# Shaping a nanobody against an ArsC family reductase

The target, an ArsC family reductase from Pseudomonadota: MSDPAVLFGIRSCDTVRKARRWLDQRGVAYRYHDLRDDGVEPADLTAWCEALGWEALLNRRSTTWRGLTDTQRAAAGDAEGACALLRTHPTLLRRPLLAVDGRYWAGFDEAAYRSLLGQS

The starting nanobody: QVQLQESGGGLVQAGGSLRLSCKASGITVSRNQMTWYRQAPGKERELVALIYAAGTTITVDSVKGRFTISRDNVQNTVYLEMNNLKPEDTAVYYCNARDGYDDAYYWGQGTQVTVSS

The site spans the target's strand from Arg103 to Ala106, the Asp109 loop and following helix, a mostly helical stretch from Ala51 to Glu55, and loops bearing Arg60, Arg61 and Arg94. Numbering is sequential along each chain and follows no antibody scheme. All structures and binding effects here are computed, not measured in a laboratory.

## CDR2 and the target's strand

Binder Tyr52 rests against target Ala51 and Leu52 and hydrogen-bonds to the backbone of target Tyr104. Is it true that Tyr52 to Asn binds more poorly than the starting design?

Yes, predicted binding is far weaker. Asn52 keeps the packing but bonds to the target's Ala51 backbone instead, while binder Thr56 gains a bond to the target's Glu50 backbone. The short amide probably cannot match the ring's surface or its reach to the strand.

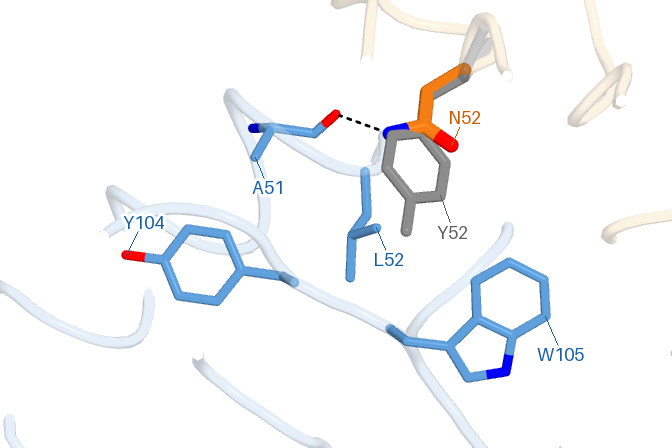
Tyr52 to Asn, with the old side chain gray, the new one orange, and target Ala51, Leu52, Tyr104 and Trp105 blue. Each close-up shows one of several predicted models, with close polar atoms joined by dashes; a bond that most other predictions lack is treated as absent in the text.

## CDR3 and the target's loops

Binder Asp103 lies against target Arg94 and forms a salt bridge with it. Tighter or looser binding after Asp103 to Tyr?

Looser, by prediction. The tyrosine touches target Asn59, Arg61 and Arg94, hydrogen-bonding to Asn59 and the Leu58 and Arg60 backbones. These gains apparently fail to repay the loss of the salt bridge and of binder Gly100's bond to Arg94.

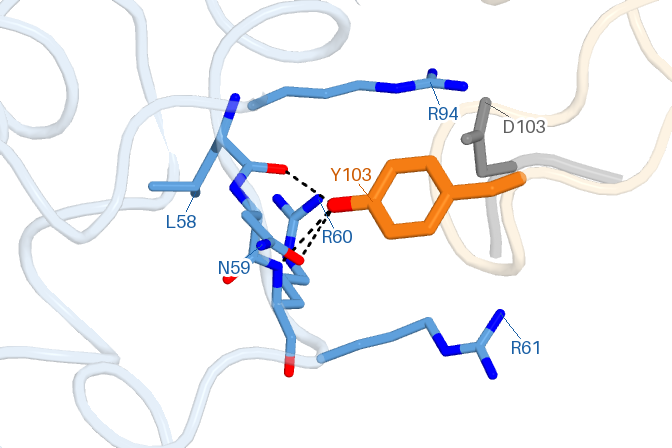
Asp103 to Tyr, with target Leu58, Asn59, Arg60, Arg61 and Arg94.

Binder Gly100 hydrogen-bonds through its backbone to target Arg94. Could Gly100 to Ala cost the binder some grip?

No, the modelled grip tightens, and Ala100 is carried forward. It keeps that bond, adds a backbone bond to target Arg60 and touches target Glu55. The methyl group may both fill a small space and steady the loop.

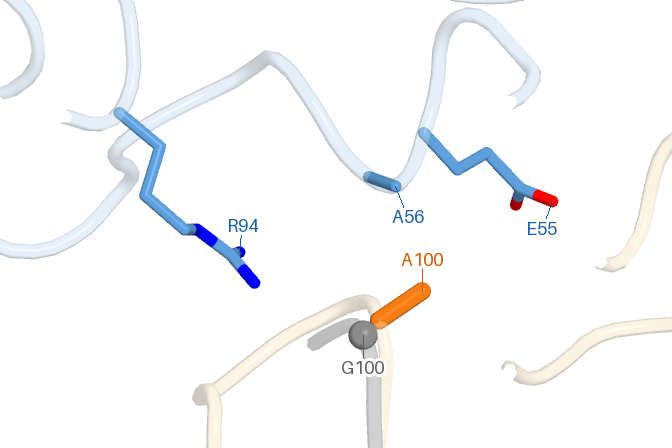
Gly100 to Ala, with target Glu55, Ala56 and Arg94.

Binder Tyr101 leans on target Arg60. Is Tyr101 to Arg likely to strengthen binding?

No, it is predicted to be about neutral, so tyrosine stays. Arg101 finds no lasting partner, and binder Ala100 loses its bond to Arg60, suggesting that neither this bond nor the ring contributes much.

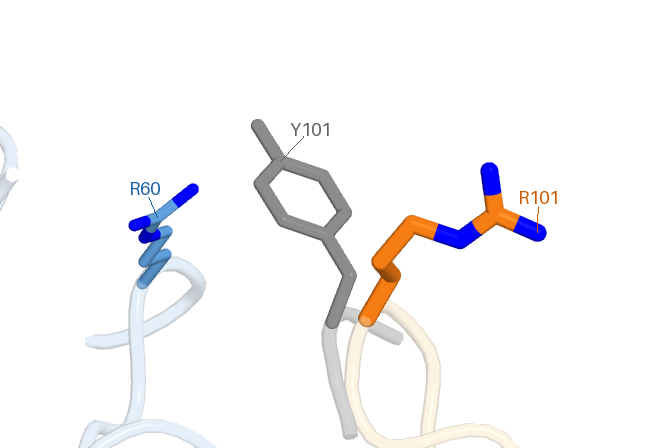
Tyr101 to Arg, with target Arg60.

Binder Tyr105 only grazes target Trp105 and Asp109. Does Tyr105 to Trp make this a weaker binder?

No, a stronger one in the computation, and this variant becomes the best design so far. The new tryptophan settles against both target residues, its larger ring probably closing a gap that tyrosine leaves.

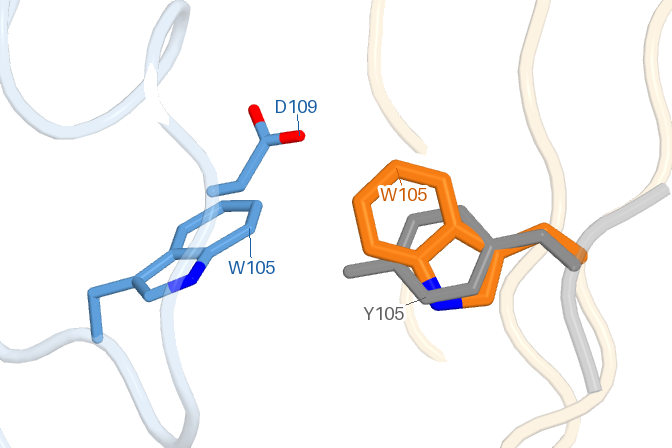
Binder Tyr105 to Trp, with target Trp105 and Asp109.

Binder Asp102 makes a backbone hydrogen bond to target Arg61. Would a colleague be justified in expecting poorer binding from Asp102 to Tyr?

No, predicted binding is comparable, and aspartate remains. Tyrosine keeps the same bond, which plausibly depends little on the side chain.

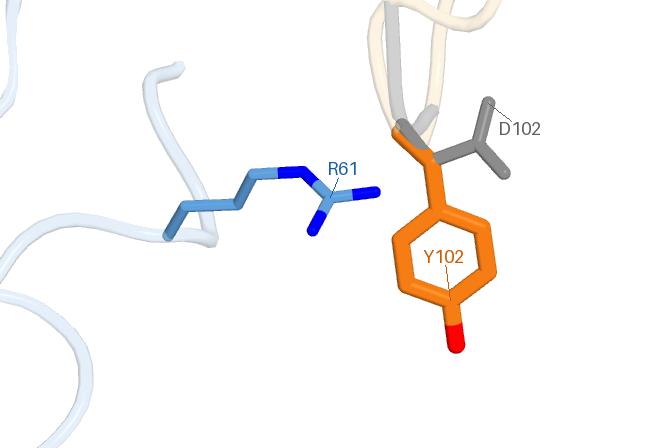
Asp102 to Tyr, with target Arg61.

Binder Asp103 still pairs with the positive charge of target Arg94. Is binding tighter or looser after Asp103 to Gln?

Looser in the model, so the replacement is dropped. Glutamine still lies against Arg94 and adds a hydrogen bond to target Asn59. As with tyrosine here, the missing salt bridge is the likely cost.

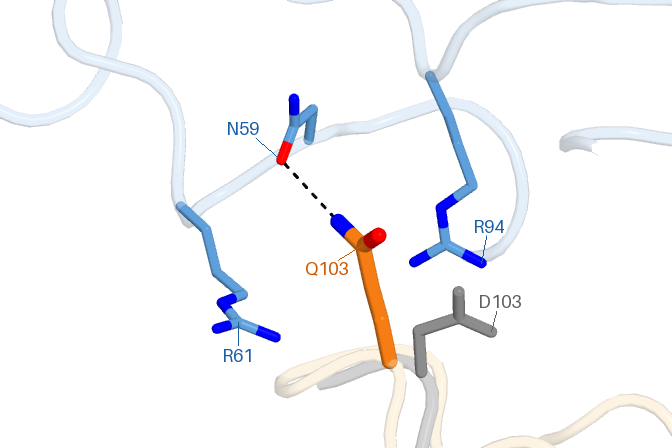
Asp103 to Gln, with target Asn59, Arg61 and Arg94.

## CDR2 and the target's helix end

Binder Ala54 brushes the target from Glu50 through Gly53. Could Ala54 to Pro loosen the binder's hold?

No, the predicted hold tightens, and Pro54 joins Ala100 and Trp105 in the best design so far. Its ring fits against target Leu52 and Gly53. Proline also restricts the backbone, which may hold CDR2 in a suitable shape.

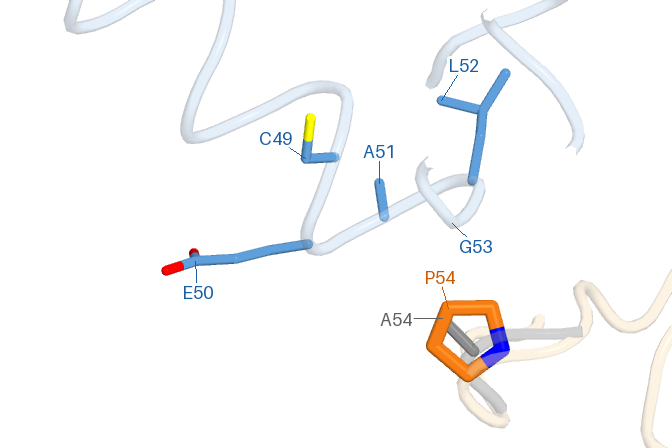
Ala54 to Pro, with target Cys49, Glu50, Ala51, Leu52 and Gly53.

## CDR3 and CDR1 around target Glu55 and Arg94

Binder Ala100 touches target Glu55 and bonds through its backbone to target Arg94. Is Ala100 to Lys likely to improve binding?

No, it is expected to weaken it greatly, and alanine stays. Lysine keeps both interactions and gains no salt bridge with Glu55, so the contacts do not explain the drop. Crowding, or positive charge near Arg94, may be responsible.

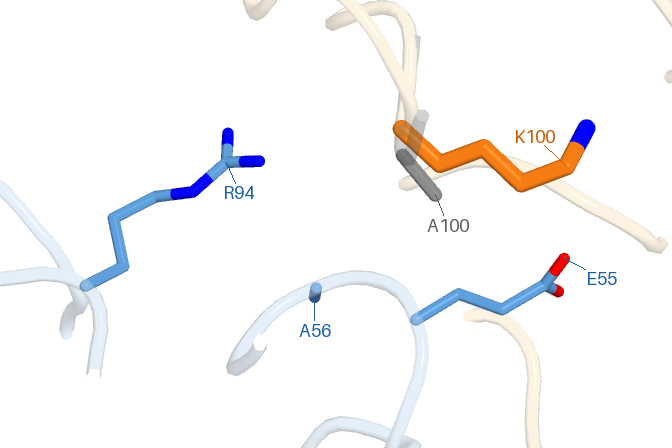
Ala100 to Lys, with target Glu55, Ala56 and Arg94.

Binder Arg98 hydrogen-bonds to the backbone of target Ala106. Does Arg98 to Leu weaken the binder?

Yes, computed binding is far weaker, so arginine is kept. Leucine makes no stable contact, and binder Tyr101 loses a backbone bond to target Arg94. Despite contacts gained elsewhere, the design seems to need arginine's long polar reach to the strand.

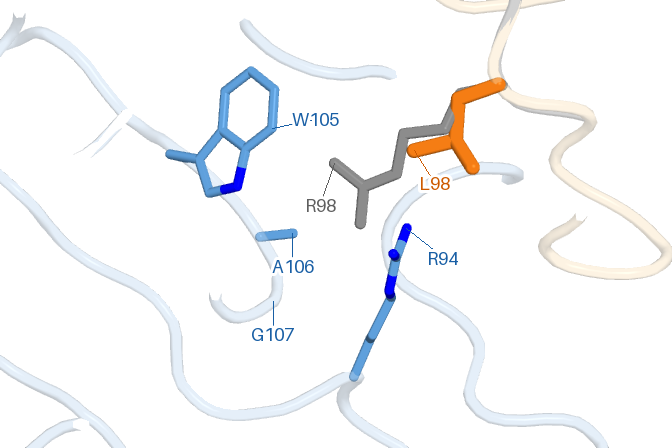
Arg98 to Leu, with target Arg94, Trp105, Ala106 and Gly107.

Binder Arg31, in CDR1, forms a salt bridge with target Glu55. Is it true that the Arg31 to Ala variant binds more poorly than the best design so far?

No, the two are comparable by prediction, and Arg31 stays. Alanine loses touch with the target, while binder Tyr101 gains a backbone bond to target Arg60. The bridge may be worth little, as is common when water competes for the charges.

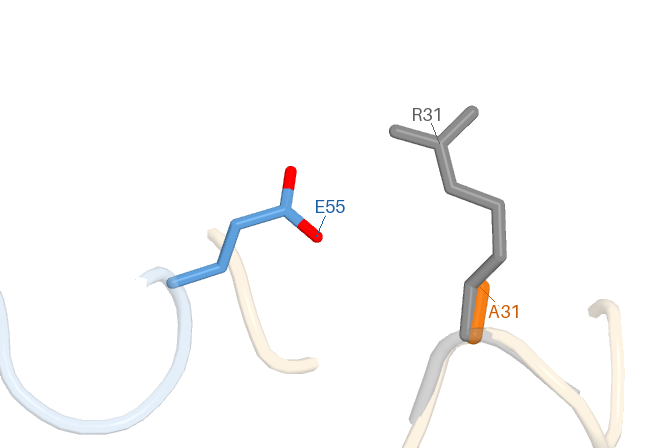
Arg31 to Ala, with target Glu55.

With Pro54 now in the binder, its Asp103 still bridges to target Arg94. Tighter or looser after Asp103 to Gln in this setting?

Neither, really, in the prediction, and aspartate is retained. Glutamine again touches Arg94 and bonds to target Asn59. Its contacts do not explain why the earlier penalty disappears, so the value of this salt bridge is uncertain.

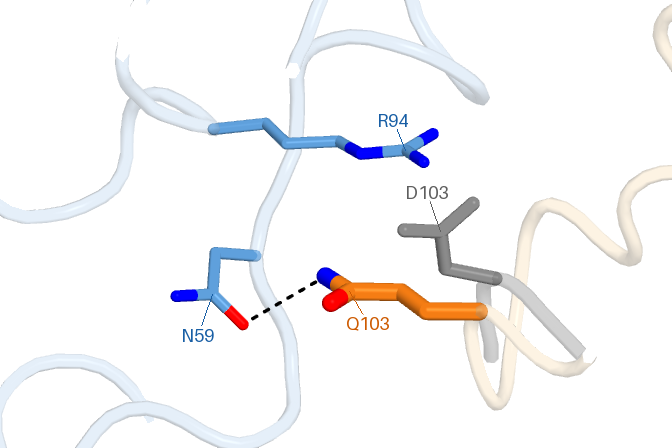
Asp103 to Gln, with target Asn59 and Arg94.

Could Arg31 to Gln, at the binder's salt bridge with target Glu55, cost some grip?

No, the modelled grip stays much as before, and the variant is set aside. Glutamine only skims Glu55, and binder Tyr101 again gains a backbone bond to target Arg60. Like alanine, it suggests that this bridge is dispensable.

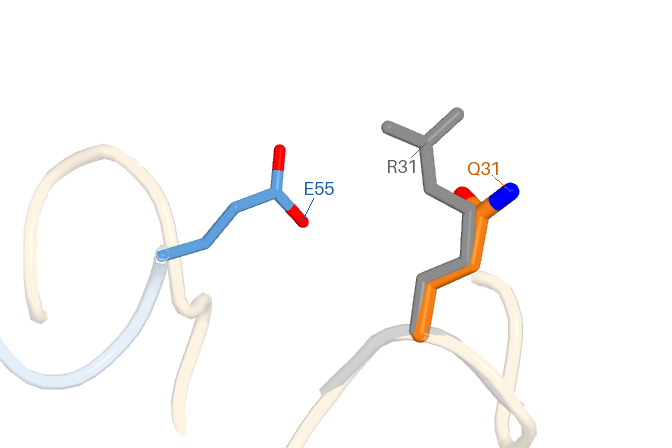
Arg31 to Gln, with target Glu55.

Binder Asp99, in CDR3, scarcely reaches target Arg94. Is Asp99 to Glu likely to strengthen binding?

No, the predicted effect is about neutral, and Asp99 remains. Glutamate is just as marginal against Arg94, so the extra length apparently brings no useful charge pairing.

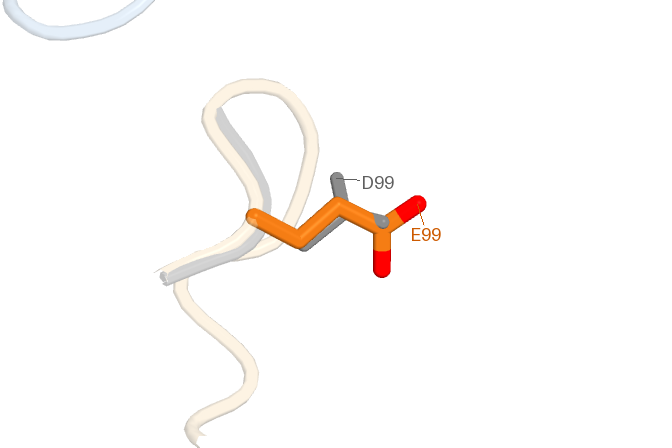
Asp99 to Glu, with no target residue near enough to be drawn.

## The contacts at target Trp105 and Arg61

Binder Leu50, in CDR2, sits against target Trp105. Does Leu50 to Ala make a weaker binder?

No, computed binding is essentially unchanged, and leucine stays. Alanine hardly meets that ring, and binder Gln33 and Trp105 also lose their packing against it, while binder Tyr37 gains packing against target Asp109. The contacts do not readily explain this tolerance.

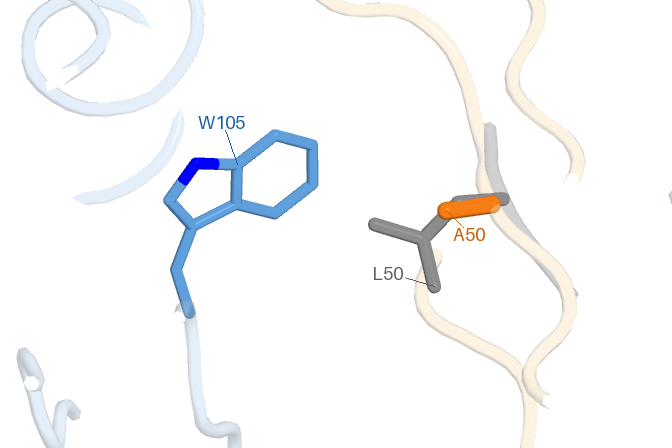
Leu50 to Ala, with target Trp105.

Binder Asp102, in CDR3, still bonds through its backbone to target Arg61. Is it fair to suspect that Asp102 to Tyr binds more poorly now that the binder carries Pro54?

No, predicted binding is again comparable, and the replacement is not adopted. The backbone bond survives, which again suggests that the side chain matters little.

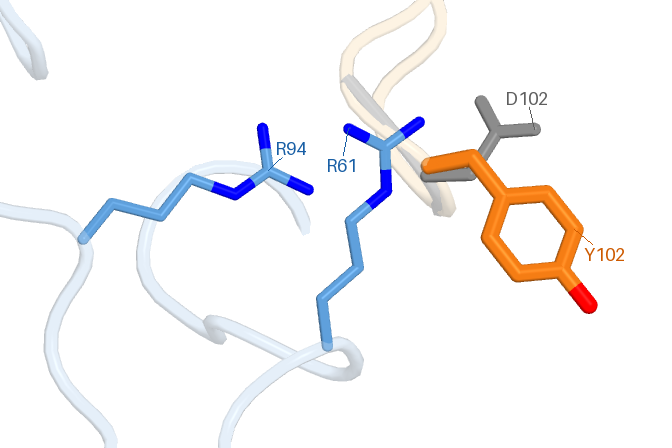
Asp102 to Tyr, with target Arg61 and Arg94.

## The whole interface

The best design overall combines Gly100 to Ala, Tyr105 to Trp and Ala54 to Pro, and is predicted to bind far better than the starting nanobody.

Its sequence: QVQLQESGGGLVQAGGSLRLSCKASGITVSRNQMTWYRQAPGKERELVALIYAPGTTITVDSVKGRFTISRDNVQNTVYLEMNNLKPEDTAVYYCNARDAYDDAWYWGQGTQVTVSS

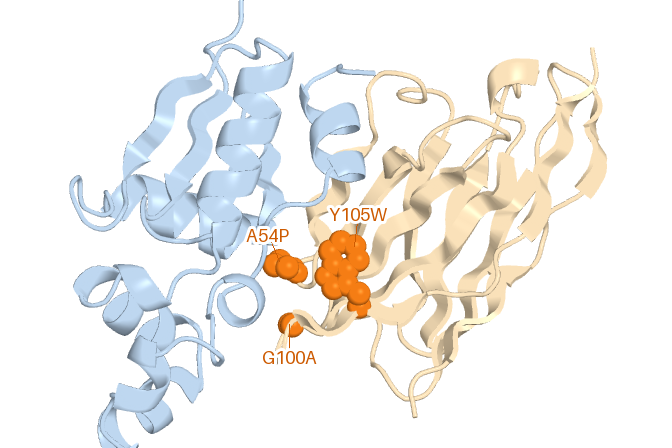
The final complex, with the target pale blue, the binder pale orange and the side chains that differ from the start as orange spheres.

What does this target want from a binder?

The predictions favor long side chains that hydrogen-bond to the backbone of the target's strand: binder Tyr52 to target Tyr104, and binder Arg98 to target Ala106. They also favor close packing, with proline at binder position 54 against target Leu52 and Gly53, a small alanine at 100 against target Glu55, and tryptophan at 105 against target Trp105 and Asp109. Aspartate is the safest choice at binder position 103, although glutamine matches it in one setting.

Binder positions 31, 50, 99, 101 and 102 tolerate the replacements tried, without predicted gain. The binder's framework residues Tyr37, Glu44, Arg45, Leu47 and Val60 meet the target from Asp109 through Ser115, but their importance is untested. The predictions argue against a short amide at binder position 52, leucine at 98, lysine at 100 and tyrosine at 103, even where such a variant keeps or adds contacts.